The starting design is a 126-residue nanobody directed at a Pseudomonas protein containing a HicB-like antitoxin domain. It has no well-defined resting place on this target. Every structure and binding effect described here is computed, and none is measured.

Target sequence: MHYPIIIEWGDERTAPGIEIPDIPGAVTAGATFEEAYDAAIEIVQTLLQKIRAEGLQIPLPTSVNKHRDNPEFAGRGWGMLKI

Starting nanobody: EVQLVESGGGLVQPGGSLRLSCAASGRTDSIKVMAWFRQAPGQEREFVAGIILSARRELYADSVRGRFTNSRDNSKNTLYLQMNSLRAEDTAVYYCAAGDRNAVSVYYYGILFDYWGQGTLVTVSS

Modelled complex:
Amino acid sequence: MHYPIIIEWGDERTAPGIEIPDIPGAVTAGATFEEAYDAAIEIVQTLLQKIRAEGLQIPLPTSVNKHRDNPEFAGRGWGMLKI
Amino acid sequence: EVQLVESGGGLVQPGGSLRLSCAASGRTDSIKVMAWFRQAPGQEREFVAGIILSARRELYADSVRGRFTNSRDNSKNTLYLQMNSLRAEDTAVYYCAAGDRNAVSVYYYGILFDYWGQGTLVTVSS
């Protein structure tokens, strides 16, 4: 599965980070983007396993284009998280 | 091995402010994320605010965004929650939580947070 991600590259005041719109409230960060990305893989796998264990439907990935139509995400950088 | 102690709760009028503190002790070098949760009587515990410590990256619940601010004092291993413009619906027991992952989520928090404080009561009332 491929989840769209919002990439925050960071600057001298903030570290790089990732938001995952299809998994509400999931945010990761790291000293590098690679750390944030690795944390995102781990947290998504863990959350999906817990959702399935509770007998709930997992949140399915949607397209980047669908999220780009949301004004809250205007001007954001996008990537994909392969699970 | 990590102990969290909240303080700063109390009675405050609507529109008022409080500053909560969470002092961490023990093996605090393993802590990568800290957060505040709250639970009102008869309600589920809900996420309030969180911070990924090494990255200084913060997340806030929509209900508190713009009113509550995390801050920390690294020399004291203390997380603060500045709560402004308090409302009656902010009345709850506030819990500090900590975990060893570089991640925060408003849902499914039991996996991300291994350590919890005992809570501090905030009452917003006339």
């Amino acid at each position: 599965m491929h989840y769209p991600i919002i990439i925050e590259w960071g600057d001298e005041r903030t570290a790089p980070g990732i938001e995952i719109p299809d998994i509400p409230g999931a945010v990761t960060a790291g000293a590098t983007f690679e750390e944030a990305y690795d944390a995102a893989i781990e947290i998504v796998q863990t959350l999906l396993q817990k959702i399935r264990a509770e007998g709930l439907q997992i949140p399915l990935p949607t397209s980047v284009n669908k999220h780009r139509d949301n004004p809250e995400f205007a001007g954001r950088g996008w990537g994909m998280l392969k699970i | 091995e990590v102990q969290l102690v909240e303080s700063g709760g109390g009675l405050v009028q609507p529109g008022g402010s409080l500053r909560l503190s969470c002092a961490a002790s023990g093996r605090t070098d393993s802590i990568k994320v800290m957060a505040w949760f709250r639970q009102a009587p008869g309600q589920e515990r809900e996420f309030v605010a969180g911070i990924i410590l090494s990255a200084r990256r913060e997340l806030y619940a929509d209900s508190v965004r713009g009113r509550f601010t995390n801050s920390r004092d690294n020399s004291k291993n203390t997380l603060y929650l500045q709560m402004n413009s308090l409302r009656a619906e902010d009345t709850a027991v506030y819990y500090c939580a900590a975990g060893d992952r570089n991640a925060v989520s408003v849902y499914y928090y039991g996996i991300l947070f291994d350590y919890w404080g005992q809570g501090t009561l905030v009452t917003v009332s006339s």

Residues are numbered sequentially along each chain, not by an antibody scheme. All mutations are in the binder, and each mutant is compared with the baseline, the best design up to that point.

## Mutant 1

The binder bearing A55→G and R56→G in CDR2, with V104→L and L112→G in CDR3, is predicted to perform like the baseline. The glycines strip away side chains and should loosen both loops, but the placement stays uncertain, so no contact can be interpreted.

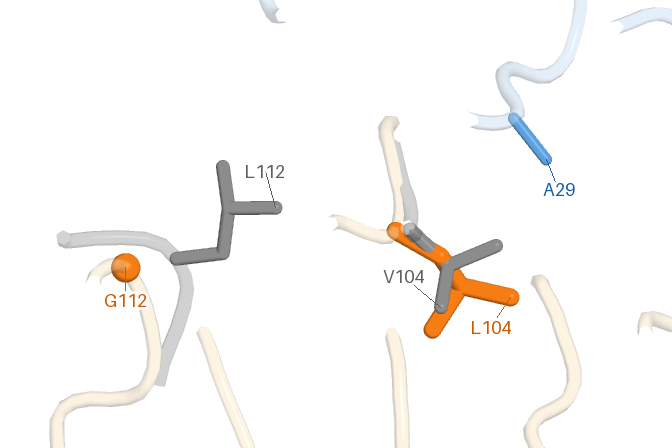
V104→L and L112→G with target A29, the old binder overlaid on the new pose; old side chains are gray, new ones orange and target residues blue. Only one of the repeated predictions is pictured each time, with dashes for its possible hydrogen bonds; a bond that most other predictions lack is treated as absent in the text.

## Mutant 2

In silico, the CDR3 combination N102→L, V104→F, S105→I and Y108→D looks neutral. A defined pose does emerge: L102 and F104 form backbone hydrogen bonds with target A29 and V27, as neighbouring β-strands do. I105 rests against I43 and L47 of the target helix, while D108 finds no lasting partner. These mutations are not retained.

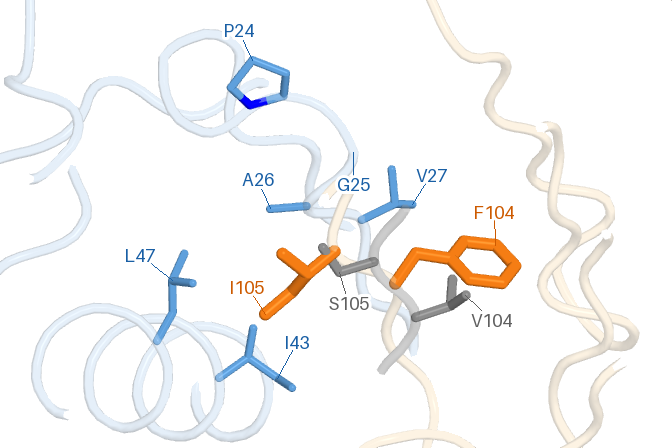
S105→I and V104→F with target residues P24 to V27, I43 and L47.

## Mutant 3

Relative to the baseline, R57→Y, V104→L, V106→S and L112→P seem to leave predicted complex formation unaffected. CDR3 again follows the target strand, with L104 and S106 bonding through their backbones to V27 and G25. In CDR2, the ring of Y57 lies against target G17, E19, V27 and T28. A plausible pose alone is evidently not an improvement.

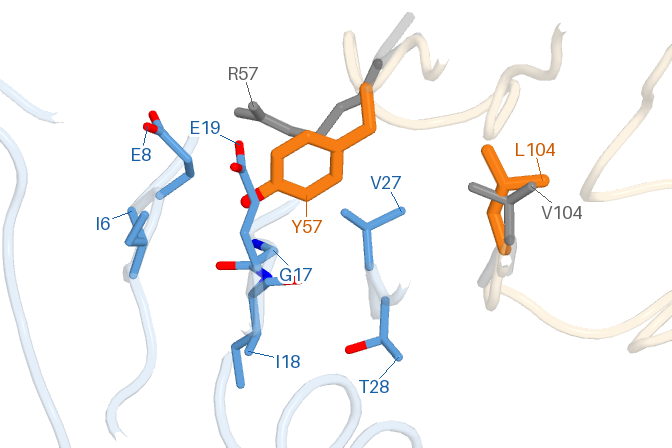
R57→Y and V104→L with target G17, E19, V27 and T28, the old binder overlaid on the new pose.

## Mutant 4

For R56→W, N102→Y, A103→I and Y108→L, the net prediction is unchanged binding. The set adds hydrophobic bulk to CDR2 and CDR3, yet the nanobody still settles nowhere in particular.

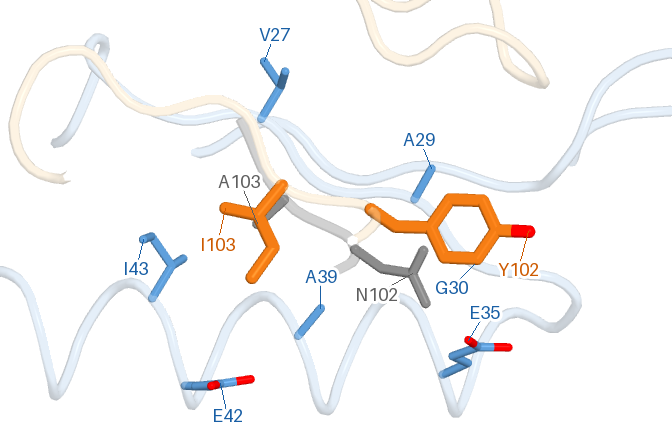
N102→Y and A103→I with target V27, A29, A39 and I43.

## Mutant 5

When R57→L and I111→T are made together, predicted binding goes down. One removes a CDR2 charge and the other makes a CDR3 side chain smaller and more polar. Neither design has a reliable pose, so contacts cannot explain the loss.

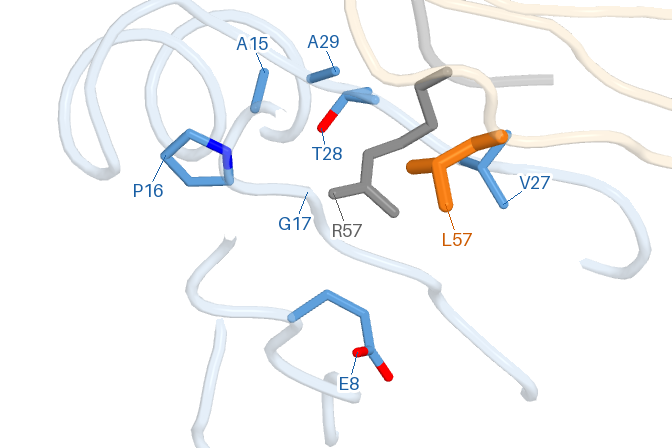
R57→L with target E8, A15 and V27 to A29.

## Mutant 6

Introduced into the baseline, L112→A produces no net change in predicted binding. The small CDR3 alanine only grazes target I43, and the tie suggests that leucine contributes little here.

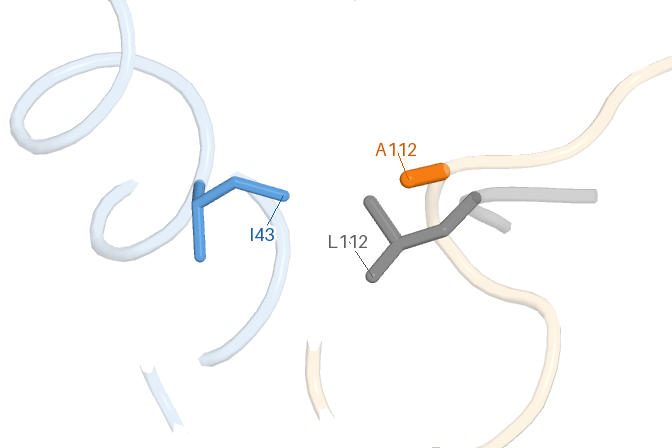
L112→A with target I43.

## Mutant 7

The binder bearing N102→F, A103→S, V104→R and I111→Y is predicted to underperform the baseline. CDR3 gains aromatic rings, a hydroxyl and a charge, but no dependable placement. The cause is unresolved, and the starting design remains the baseline.

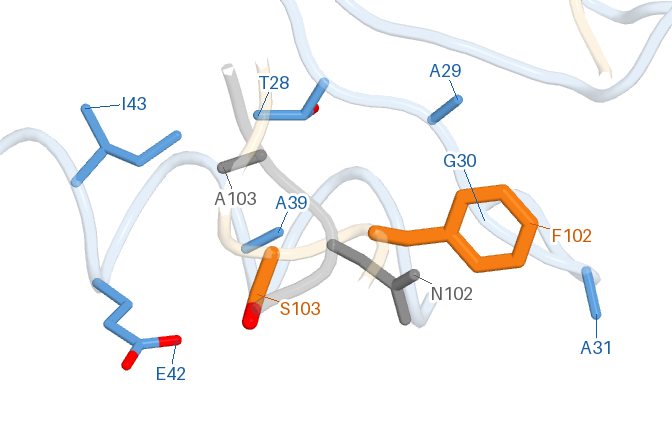
N102→F and A103→S with target T28 to A31, A39 and I43.

## Mutant 8

Evaluated in silico, S54→I with Y107→N looks like an improvement, and it becomes the baseline. The nanobody now has a defined pose, with I54 in CDR2 against target A31 and N107 in CDR3 against target P24. Isoleucine plausibly covers the alanine's methyl group better than serine could, although either mutation may be responsible.

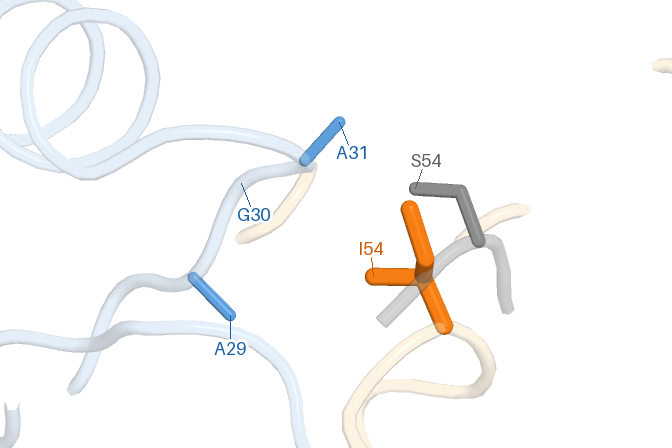
S54→I with target A29, G30 and A31.

## Mutant 9

Relative to this baseline, I52→V, A55→W, N102→W and Y108→V are predicted to disfavor complex formation. The pose dissolves. Previously, I52 covered target V27 to A29, Y108 reached target I23, L47 and I51, and A55 and N102 both lay beside target A29. The valines may fall short of their partners, while the tryptophans may crowd the strand.

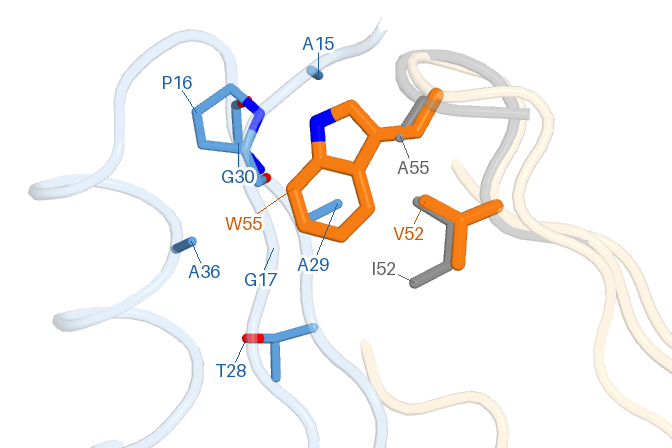
A55→W and I52→V with target A15 and T28 to G30, the mutant overlaid on the earlier pose.

## Mutant 10

For N102→T, V106→N, N107→K and Y108→I, the computed result is poorer binding. The placement again becomes uncertain. The replaced CDR3 residues had bonded to the backbone of target A29 and covered G25, P24 and the nonpolar I23, L47 and I51. Isoleucine may lack the reach of Y108, but its effect is not isolated.

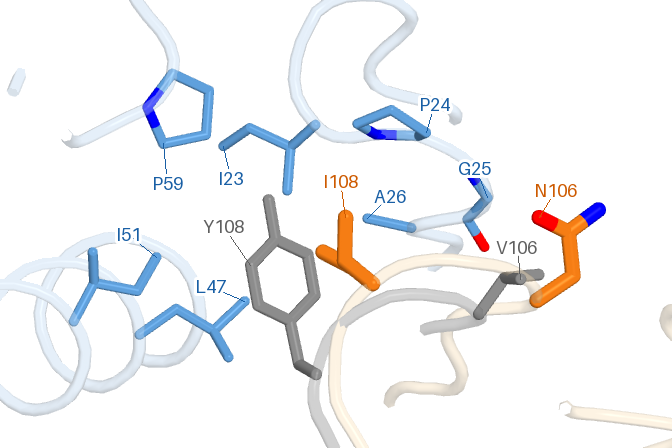
Y108→I and V106→N with target I23 to A26, L47 and I51.

## Mutant 11

With A55→G, V104→L, V106→S and L112→T, predicted binding goes up, and all four enter the baseline. L104 keeps its backbone bond to target V27 and now also leans on that residue. S106 adds a backbone bond to target G25, extending the strand pairing. T112 meets target L47 as well as I43, while G55 merely brushes the target's R13 to A15 loop.

Elsewhere, binder I54 and R57 gain contact with target A29, and R101 with target T46, although some packing by S105, Y108 and I111 is lost. The longer pairing may explain the gain, but V104→L and V106→S also appeared in the neutral mutant 3, so context probably matters.

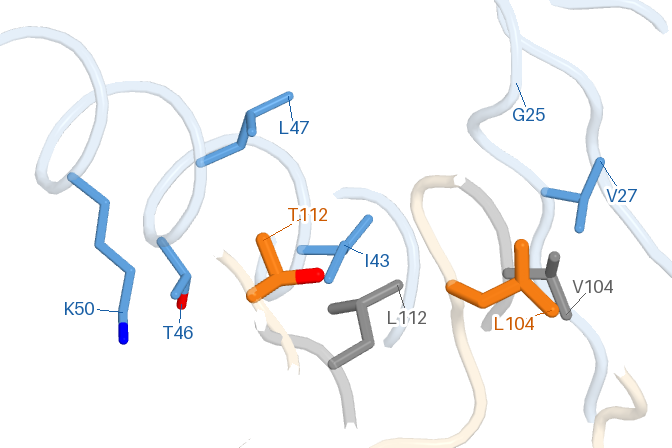
V104→L and L112→T with target G25, V27, I43 and L47.

## Mutant 12

Introduced into the baseline, A103→G and L104→E produce a large loss in predicted binding. No stable pose survives. A103 had sat against target T28 and I43, between strand and helix, and glycine removes that methyl group while loosening the backbone. Glutamate puts a charge where leucine met the nonpolar target V27. Either change could undermine the pairing.

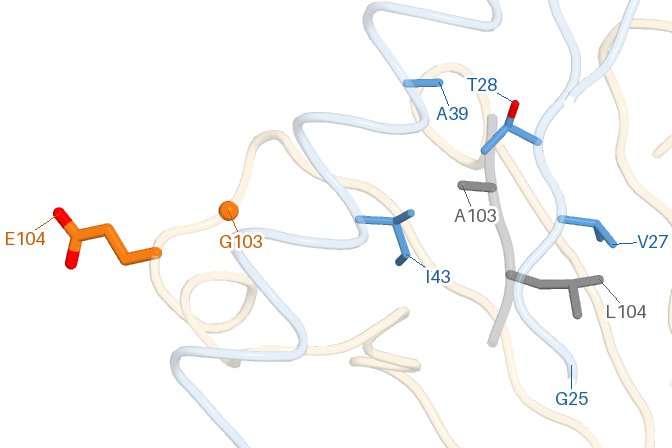
A103→G and L104→E with target V27, T28 and I43, the mutant overlaid on the earlier pose.

## Mutant 13

The binder bearing E58→T is predicted to match the baseline. Neither side chain at this CDR2 position engages the target persistently, consistent with the charge being dispensable. E58 is kept.

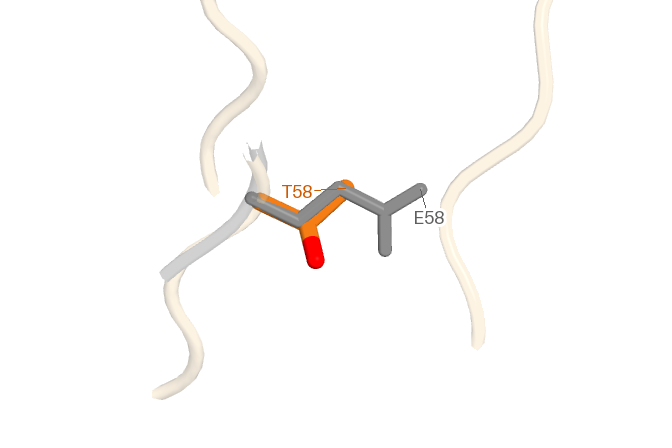
E58→T, with no target residue near enough to be drawn.

## Mutant 14

In silico, G55→R, R101→K, N102→G and L104→V look like a severe setback. The pose is lost, along with the hydrogen bond from R101 to target T46 and the backbone bonds to target A29 and V27. Arginine may be too large beside the target's R13 to A15 loop, and glycine may slacken the paired CDR3 segment. Valine at 104 was compatible with a pose in mutant 8, making it a less likely cause.

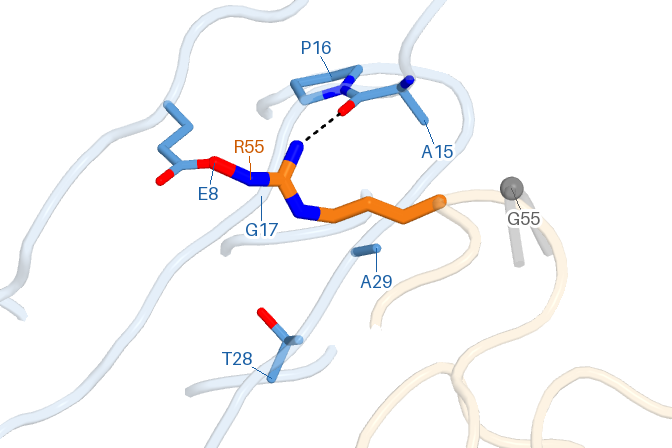
G55→R with target E8, A15 to G17, T28 and A29.

## Mutant 15

Relative to the baseline, R101→Q, A103→I, N107→W and Y108→V are predicted to strongly disfavor complex formation. Here a pose persists, and I103 still meets target T28 and I43. W107 spreads over target P24, I51 and P59, but gives up the asparagine's hydrogen bond to the P24 backbone.

Q101 loses target T46, V108 loses target L47 and I51, and binder T112 parts from I43 and L47. The new aromatic packing apparently cannot compensate for this retreat from the helix.

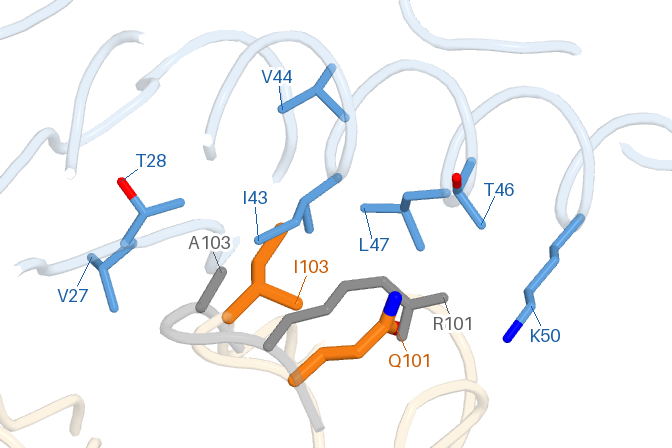
A103→I and R101→Q with target T28, I43, T46 and L47.

## Mutant 16

For I52→L with A103→L, the overall prediction is weaker binding. L52 keeps target V27 and T28 but loses A29, while L103 adds target A26 to T28 and I43. Despite some new packing elsewhere, binder N102 loses its backbone bond to A29, and R101 leaves target T46 for the vicinity of the like-charged K50. The larger residue at 103 may wedge the paired strands apart, though the altered branching at 52 could also contribute.

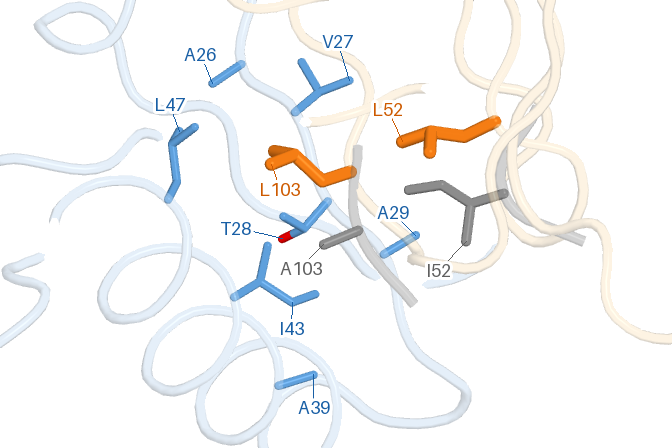
A103→L and I52→L with target A26 to A29 and I43.

## Mutant 17

When D29→S, R56→G, S105→I and F113→L are made, predicted binding rises, and this mutant becomes the baseline. S105 had only skimmed target G25, A26 and L47, whereas I105 packs against A26, I43 and L47, a nonpolar patch suited to isoleucine. Binder R57, R101 and L104 lose some packing.

The other mutated positions, in CDR1, CDR2 and CDR3, make no lasting target contact before or after. I105 is therefore the likeliest contributor, although it is never tested alone and was also part of the neutral mutant 2.

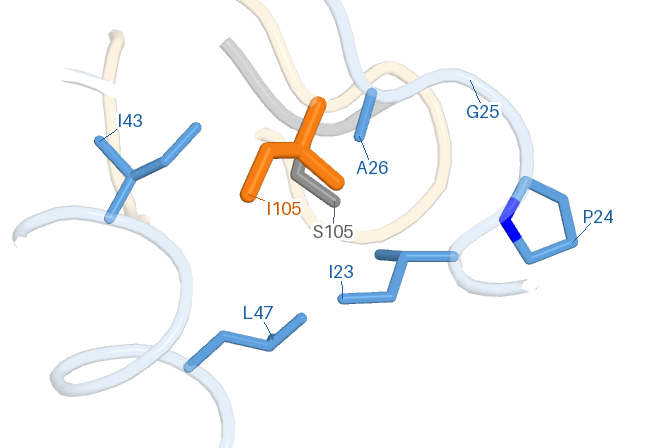
S105→I with target G25, A26, I43 and L47.

## Mutant 18

Introduced into the baseline, I52→V, N107→P, G110→N and I111→T produce a steep fall in predicted binding. The pose becomes indeterminate. Valine shortens the cover over target V27 to A29, and proline cannot donate the hydrogen bond that N107 made to the backbone of target P24. Threonine reduces the nonpolar surface that met target T46, L47 and K50. G110 had no steady partner, but may have allowed a turn.

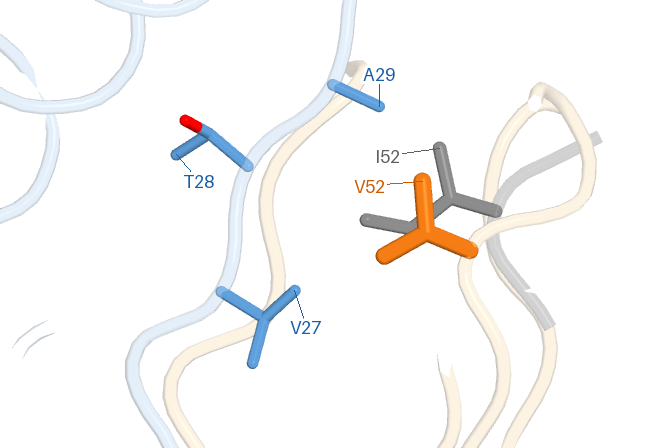
I52→V with target V27, T28 and A29.

## Mutant 19

The binder bearing Y109→P is predicted to outperform the baseline, and the mutation is retained. Neither residue makes lasting contact with the target, so contacts do not explain the gain. Proline restricts the backbone and may hold CDR3 in a shape that presents Y108 and I111 to the helix.

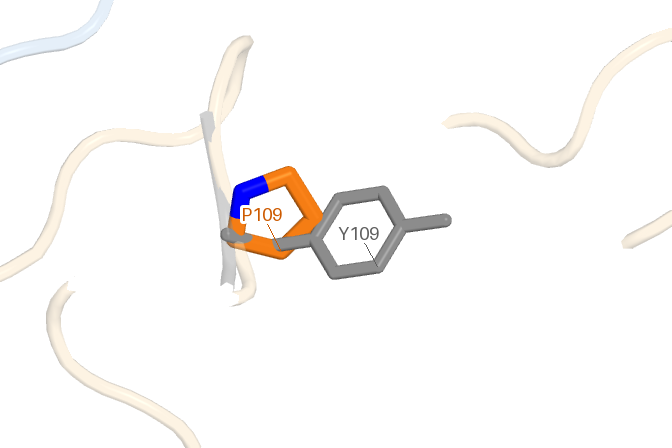
Y109→P, with no target residue near enough to be drawn.

## The resulting design

Mutant 19 is the best design overall, carrying the mutations of mutants 8, 11 and 17 together with Y109→P. Its modelled interface is well defined, and it is predicted to bind far better than the starting nanobody.

Final sequence: EVQLVESGGGLVQPGGSLRLSCAASGRTSSIKVMAWFRQAPGQEREFVAGIILIGGRELYADSVRGRFTNSRDNSKNTLYLQMNSLRAEDTAVYYCAAGDRNALISNYPGITLDYWGQGTLVTVSS

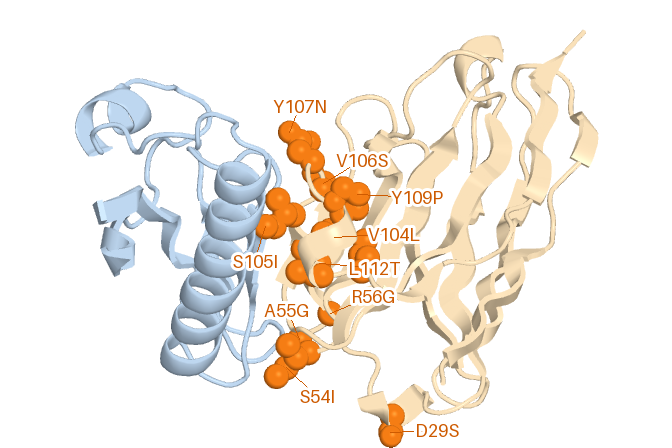
The final complex, with the target pale blue, the binder pale orange and side chains that differ from the start as orange spheres.

## What the target asks of a binder

The predictions favor a CDR3 that pairs with the target strand, with N102, L104 and S106 bonding through their backbones to A29, V27 and G25. Between these, a small A103 and a larger, nonpolar I105 bridge strand and helix. Y108 supplies a long aromatic side chain for target L47 and I51, and I111 an aliphatic one for target I43, T46 and L47. At the margins, a compact N107 meets target P24, and R101 forms a salt bridge with target E42. Proline is favored at 109, outside the contact surface.

In CDR2, the predictions favor aliphatic residues: I52 over target V27 to A29, I54 over A15 and A29 to A31, and L59 against V27. R57 adds a hydrogen bond to the target A15 backbone.

The changes to avoid are bulk at 55, resizing A103, charge at 104, glycine in the paired segment, and replacing I52, R101, Y108 or I111. Because these were tested only in combinations, each is an inference about what the predictions disfavor.